Nanobody replacements against a cyanobacterial DjlA-like domain

The starting design was a nanobody that had no reliably modelled position on its target, the co-chaperone DjlA N-terminal domain-containing protein from unclassified Synechococcaceae. All structures and effects described here were predicted by computation and judged at the interface, not measured.

Target: MITYEELTSEQRHLYLQALVAVARADGAIDEAETAFLADIAVGCGVDEATLAGLLKGEAIDPSQFPPLRGEVGALILRDAAAMAVINNDFTEGEEALIKAMGSALGFAADEVEEFLNWGFMGMQWQKMAVRLIEQYA

Starting nanobody: QVQLVESGGGLVQAEGSLRLSCLVSGDFFDLYQMGWYRQAPGKQREFVARININDKLRYADSVRGRFTISKDNSKKTLYLQMGSLQPEDTAVYYCRLWSGGSYWGQGTQVTVSS

This is the structural model for those sequences.
Amino acid sequence: MITYEELTSEQRHLYLQALVAVARADGAIDEAETAFLADIAVGCGVDEATLAGLLKGEAIDPSQFPPLRGEVGALILRDAAAMAVINNDFTEGEEALIKAMGSALGFAADEVEEFLNWGFMGMQWQKMAVRLIEQYA
Amino acid sequence: QVQLVESGGGLVQAEGSLRLSCLVSGDFFDLYQMGWYRQAPGKQREFVARININDKLRYADSVRGRFTISKDNSKKTLYLQMGSLQPEDTAVYYCRLWSGGSYWGQGTQVTVSS
Repeated sequence: MITYEELTSEQRHLYLQALVAVARADGAIDEAETAFLADIAVGCGVDEATLAGLLKGEAIDPSQFPPLRGEVGALILRDAAAMAVINNDFTEGEEALIKAMGSALGFAADEVEEFLNWGFMGMQWQKMAVRLIEQYA
Repeated sequence: QVQLVESGGGLVQAEGSLRLSCLVSGDFFDLYQMGWYRQAPGKQREFVARININDKLRYADSVRGRFTISKDNSKKTLYLQMGSLQPEDTAVYYCRLWSGGSYWGQGTQVTVSS
């Protein structure tokens, strides 16, 4: 699996721009989204000032993403899906944004759907774990 | 395999009320994000209401205050209570479920007469 060390500086910047765009799709960024972005920025070697600039700047137009079909594009879509579902509320704005992003990156609609389905399964898996315990309360 | 069965559509006078139901098959009903969409003739399908996995509710601006989404986990049923109906609410209403795929019901017609 591709790692942050294998991304170019341009690819790391684009990756972070994609996640910020998803986090901002509904306007305000919540604490869960902020924490996720902070963890990703550390992994990418991006400092807090650079991240703060992305959060305040103009969001990237998803149609401007370059064709990156492959591990880099897949990493972007996977973590975009994770961002979209992290607050347990997948919105129409986030759905439209990720679908447009995936198309620009060179993925078919059913391929993008796989990343979104993975995100939902992750949320459901965690909630099932809570439910398994609570049935014995 | 998830199946969605909608009911409760029909003809109603303006200012009237209807309740739509969506029966969901499956063992993990309380783990789904679910919602209602509608499509008027000649228009794109549009969002109406959503209940997320933590039971947070969201509504389109056009229905806020008039429509109420709810669910009954014991009956595995999603509801849309529609009040103060207007002719502009005339559409085919669809139940949607987000799971290991995006699932849609067959739709139920709601017609609001003047």

Numbering is sequential along each chain rather than by an antibody scheme. Each trial altered the template, meaning the best design up to that point, and was compared with it.

1. D27Y gave a poorer predicted binder. Exchanging an acid for an aromatic ring in CDR1 left the nanobody still without a dependable pose, so no contact explained the decline. The starting design remained the template.

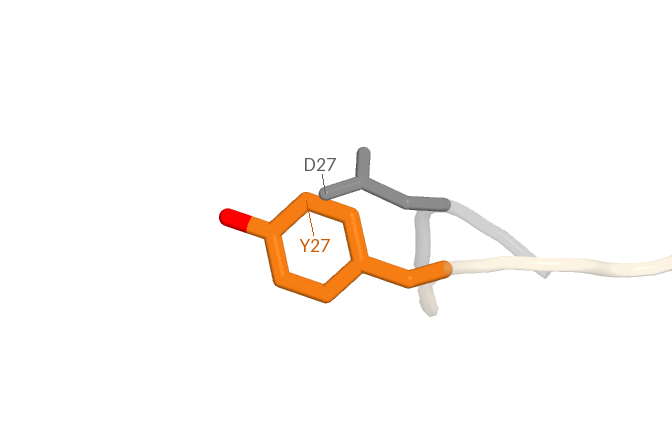
D27Y, with no target residue near enough to draw; close-ups show the old side chain in gray, the new in orange and target residues in blue. Each close-up shows one of several predicted models, with close polar atoms joined by dashes; only those that persist from model to model count as bonds in the text.

2. N54W strengthened the modelled interaction. The nanobody now settled into place, with Trp54 of CDR2 resting against target Asn88, Gln126, Lys127 and Val130. The broad indole may have helped by spanning a target loop and the neighbouring helix. This design became the template.

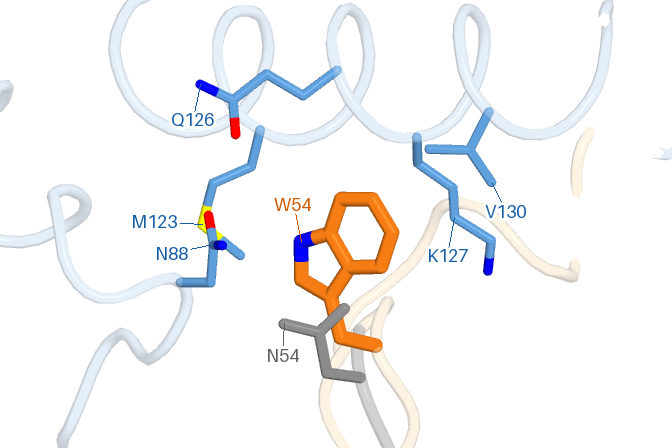
N54W beside target Asn88, Met123, Gln126, Lys127 and Val130.

3. W54D/K56Y left predicted binding about the same. In CDR2, Asp54 gave up the helix contacts but hydrogen-bonded to target Asn88, while Tyr56 lost the lysine's salt bridge to target Asp89. New packing by binder Phe28, Asn52 and Ile53 may have compensated. The pose evidently could survive without tryptophan, but the template was unchanged.

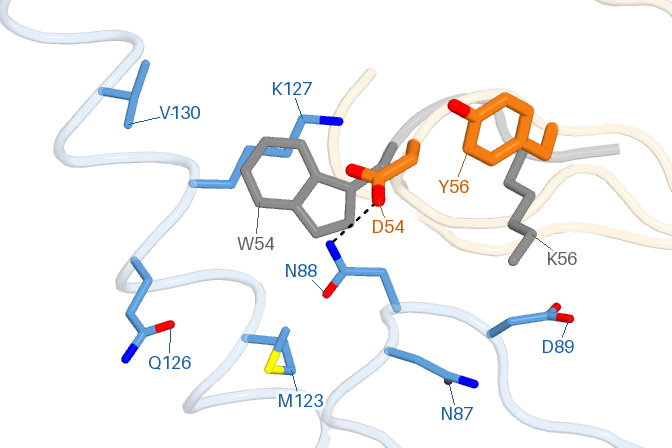
W54D/K56Y with target Asn88, Asp89, Gln126, Lys127 and Val130.

4. K56R/R58E made little predicted difference. Binder positions 50, 56 and 58 all lost their salt bridges to target Asp89. In exchange, Glu58 lay against target Thr91 and Glu92, hydrogen-bonding to the latter's backbone, and binder Arg50 bonded to the backbone of target Phe90. These contacts perhaps offset the lost charge pairs. Neither replacement was kept.

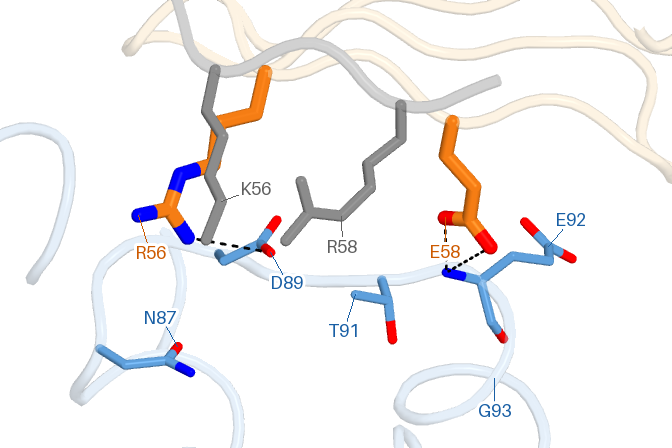
K56R/R58E near target Asn87, Asp89, Thr91 and Glu92.

5. L31A/K56S was expected to hurt, and was discarded. Leu31 in CDR1 had packed against target Lys127 and Met128, and Lys56 in CDR2 had paired with target Asp89. With both side chains shortened, the nanobody could no longer be placed with confidence. The share due to each replacement was unknown.

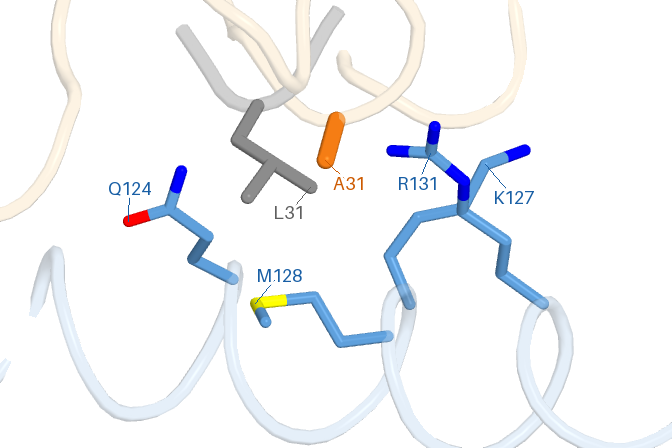
L31A with target Gln124, Lys127, Met128 and Arg131.

6. With F28N, the modelled interaction held level. Phe28 in CDR1 had only grazed target Arg131, whereas asparagine hydrogen-bonded to it. Elsewhere, binder Tyr37 lost its hydrogen bond to target Glu92. The ring seemed dispensable, though the template retained it.

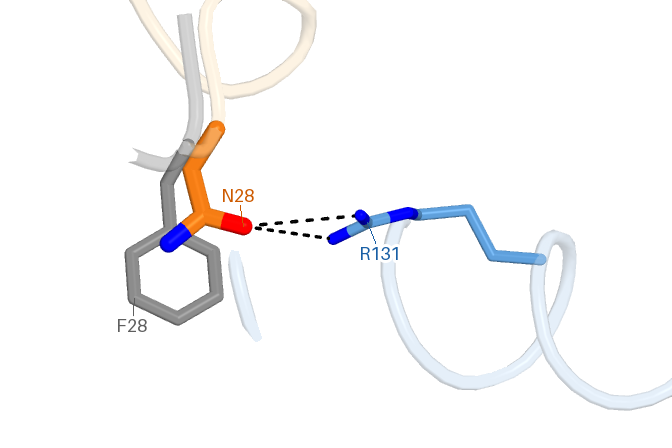
F28N beside target Arg131.

7. W98R/S99G produced a better predicted binder. In CDR3, Trp98 had packed on target Phe90 and Phe120 and hydrogen-bonded to Glu95. Arg98 lay along target Leu116 and Phe120, forming a salt bridge with Glu113 and a hydrogen bond with Asn117. Arginine suits such a site, having a greasy stem and a charged tip. Gly99 brushed the target, where serine had made no lasting contact, and the backbone of binder Gly100 bonded to target Gln124. Neither replacement was tested alone; both entered the template.

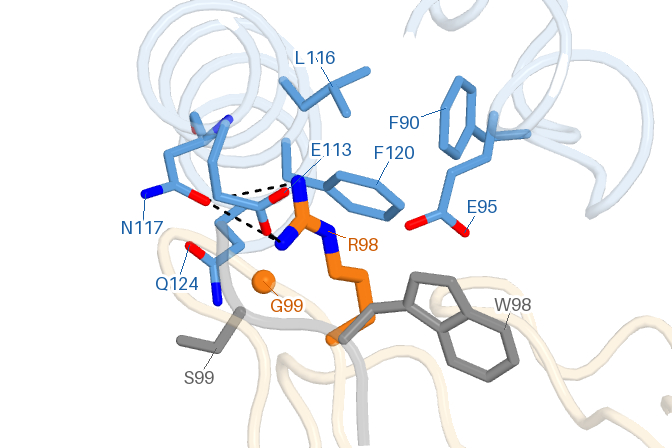
W98R/S99G among target Phe90, Glu95, Glu113, Leu116, Asn117, Phe120 and Gln124.

8. L31T was neutral in the prediction and was not adopted. Leu31 had packed against target Lys127, Met128 and Arg131, with a backbone hydrogen bond to Gln124. The smaller threonine still engaged target Gln124 and Lys127, while binder Phe28 took over contact with Met128, possibly covering for it.

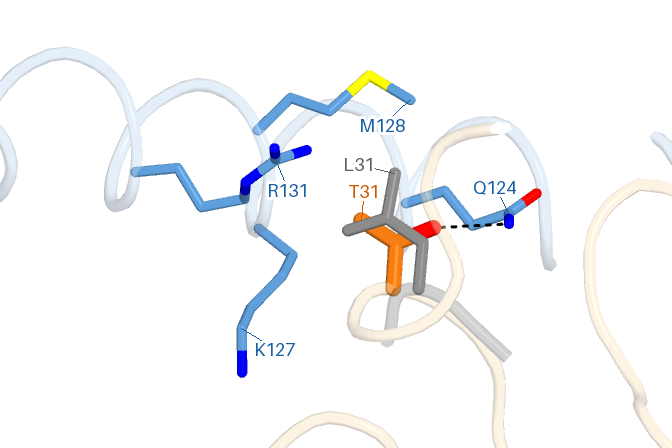
L31T with target Gln124, Lys127, Met128 and Arg131.

9. D30R made the modelled interaction much weaker. Asp30 in CDR1 had formed a salt bridge with target Arg131; arginine merely skimmed target Lys127. The reversal removed a charge pair and put a positive group near two basic residues, a likely cause of the loss. Asp30 stayed.

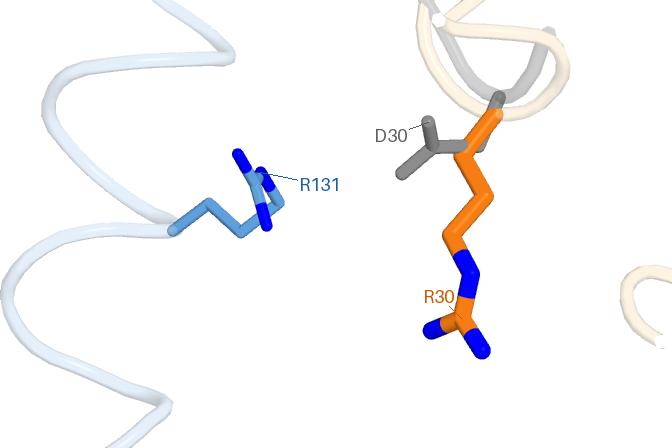
D30R near target Arg131.

10. F28E was expected neither to help nor to hurt. Glutamate turned a glancing contact with target Arg131 into a salt bridge, and binder Arg98 paired with target Glu95, but binder Gln33 and Tyr37 lost hydrogen bonds. Complementary charge brought no net benefit here, and the template stood.

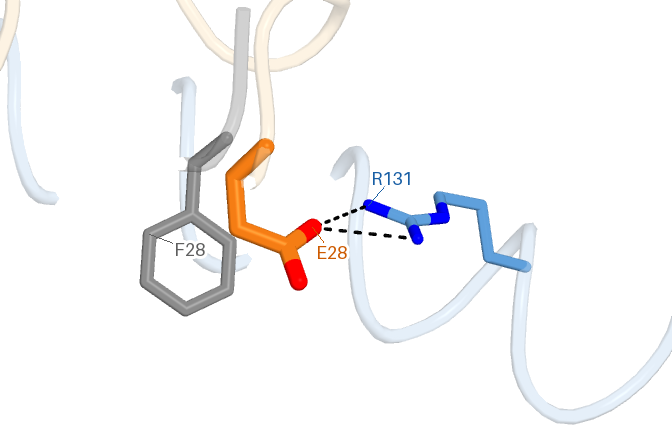
F28E beside target Arg131.

11. G100Y gave a comparable predicted binder. In CDR3, Gly100 had hydrogen-bonded through its backbone to target Asn117 and Gln124. Tyrosine preserved the Gln124 bond and packed on target Asn117 and Met121, while binder Lys56 let go of target Asp89. There was room for a ring, but it was not carried forward.

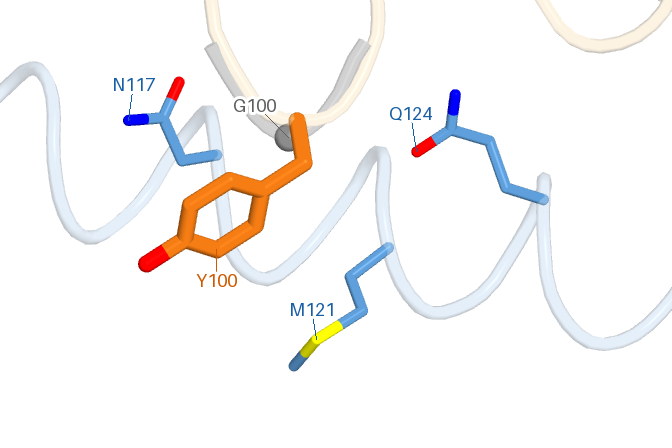
G100Y with target Asn117, Met121 and Gln124.

12. G99N was expected to hurt substantially. Gly99 had sat lightly against target Asn117, Phe120 and Gln124. Asparagine packed on Phe120, but binder Arg98 traded its salt bridge with target Glu113 for one with Glu95, and binder Lys56 lost its own with target Asp89. A side chain here may have crowded CDR3 out of position. Glycine was retained.

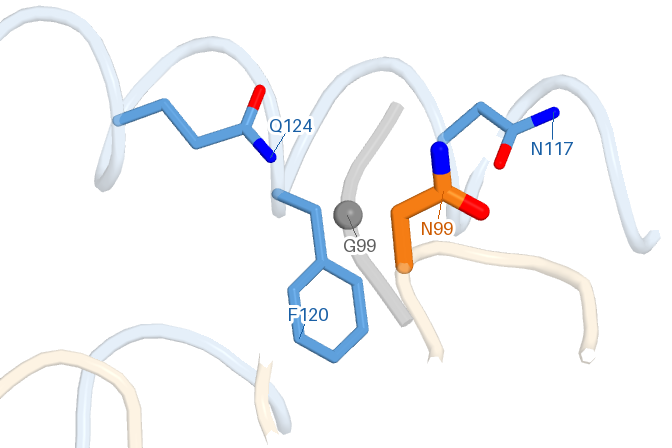
G99N against target Asn117, Phe120 and Gln124.

13. G101E yielded a better predicted binder and a new template. Glycine at this CDR3 position had scarcely reached target Asn117, and glutamate made no persistent contact. Elsewhere, binder Lys56 gained a hydrogen bond to the backbone of target Asn87, and binder Arg98 a salt bridge to target Glu95, while binder Gln33 and Tyr37 lost hydrogen bonds. Similar shifts in trial 10 had brought no gain, so the contacts did not clearly explain this one.

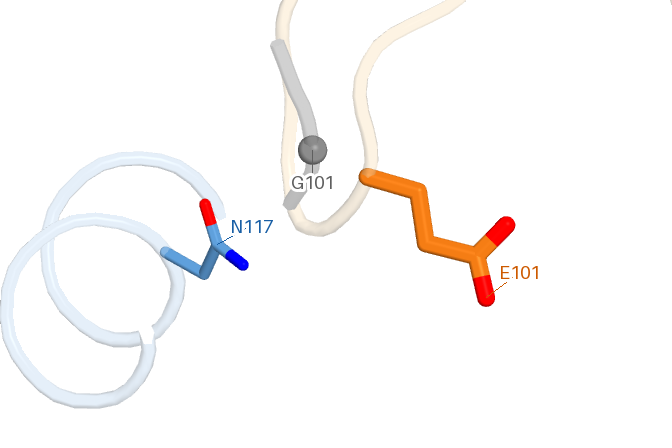
G101E near target Asn117.

14. G100I weakened the modelled interaction sharply and was dropped. Isoleucine kept the backbone bond to target Gln124, added one to Asn117 and packed on Met121, although binder Phe28 and Lys56 lost contacts. This hardly accounted for so large a fall. Since tyrosine had been tolerated on the previous template, branching next to the backbone was a likelier problem than bulk.

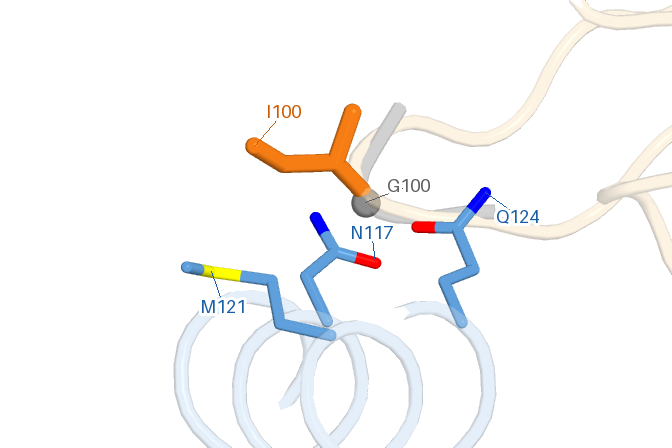
G100I with target Asn117, Met121 and Gln124.

15. N52Y/G99S gave a far poorer predicted binder, and the template stood. Asn52 in CDR2 had hydrogen-bonded to target Asp89 and the backbone of Asn88, while Gly99 lay close to the helix bearing target Phe120. With both enlarged, no trustworthy pose remained. Serine had been compatible with a pose earlier, beside Trp98, which cast some suspicion on the tyrosine, but the effects could not be separated.

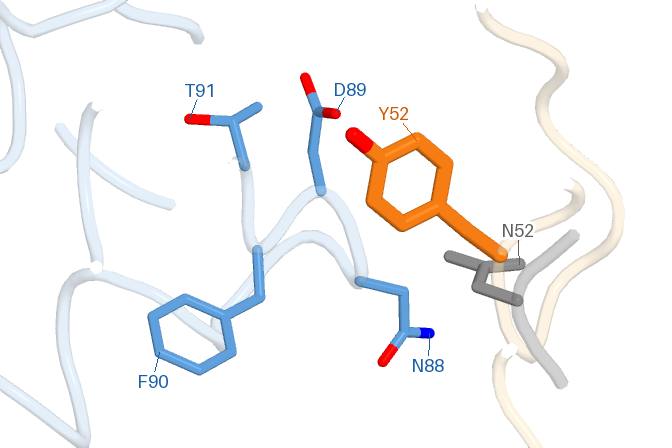
N52Y with target Asn88, Asp89, Phe90 and Thr91.

16. W54Y left the modelled interaction essentially unchanged. Tryptophan had rested on target Asn88, Gln126 and Lys127; tyrosine kept Asn88 and leaned on target Met123 instead. Either ring seemed to serve, and Trp54 stayed.

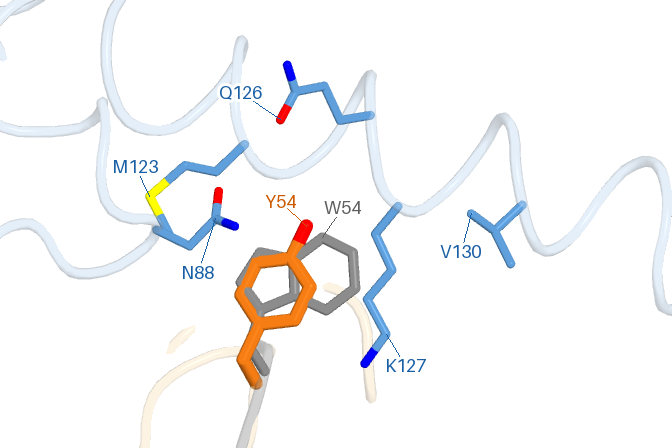
W54Y beside target Asn88, Met123, Gln126, Lys127 and Val130.

The best design overall came from trial 13 and carried N54W/W98R/S99G/G101E. It was a far better predicted binder than the starting nanobody, with moderate confidence in its modelled interface.

Final nanobody: QVQLVESGGGLVQAEGSLRLSCLVSGDFFDLYQMGWYRQAPGKQREFVARINIWDKLRYADSVRGRFTISKDNSKKTLYLQMGSLQPEDTAVYYCRLRGGESYWGQGTQVTVSS

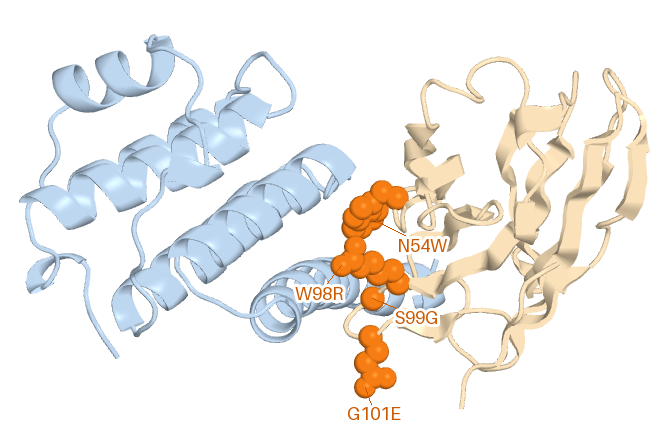
The whole final complex, with the target pale blue, the binder pale orange and side chains that differ from the start as orange spheres.

The predictions favored a binder that matched the target's charges patch by patch. In CDR1, an acid at 30 faced target Arg131, and leucine or threonine at 31 met target Gln124 and Lys127. In CDR2, Asn52 and the basic residues at 50, 56 and 58 held the acidic stretch from target Asn87 to Glu92, although some of their salt bridges could be traded away. Binder Ile53 and Trp54 packed around target Lys127; tyrosine served equally at 54, as did aspartate when accompanied by Tyr56.

In CDR3, the models favored Arg98, lying over target Phe120 and pairing with Glu95 and Glu113, followed by Gly99, a backbone bond from 100 to target Gln124, and, for unclear reasons, Glu101. Binder position 28 was permissive. The predictions argued against positive charge at 30, asparagine at 99, isoleucine at 100, shortening 31 and 56 together, and enlarging 52 and 99 together.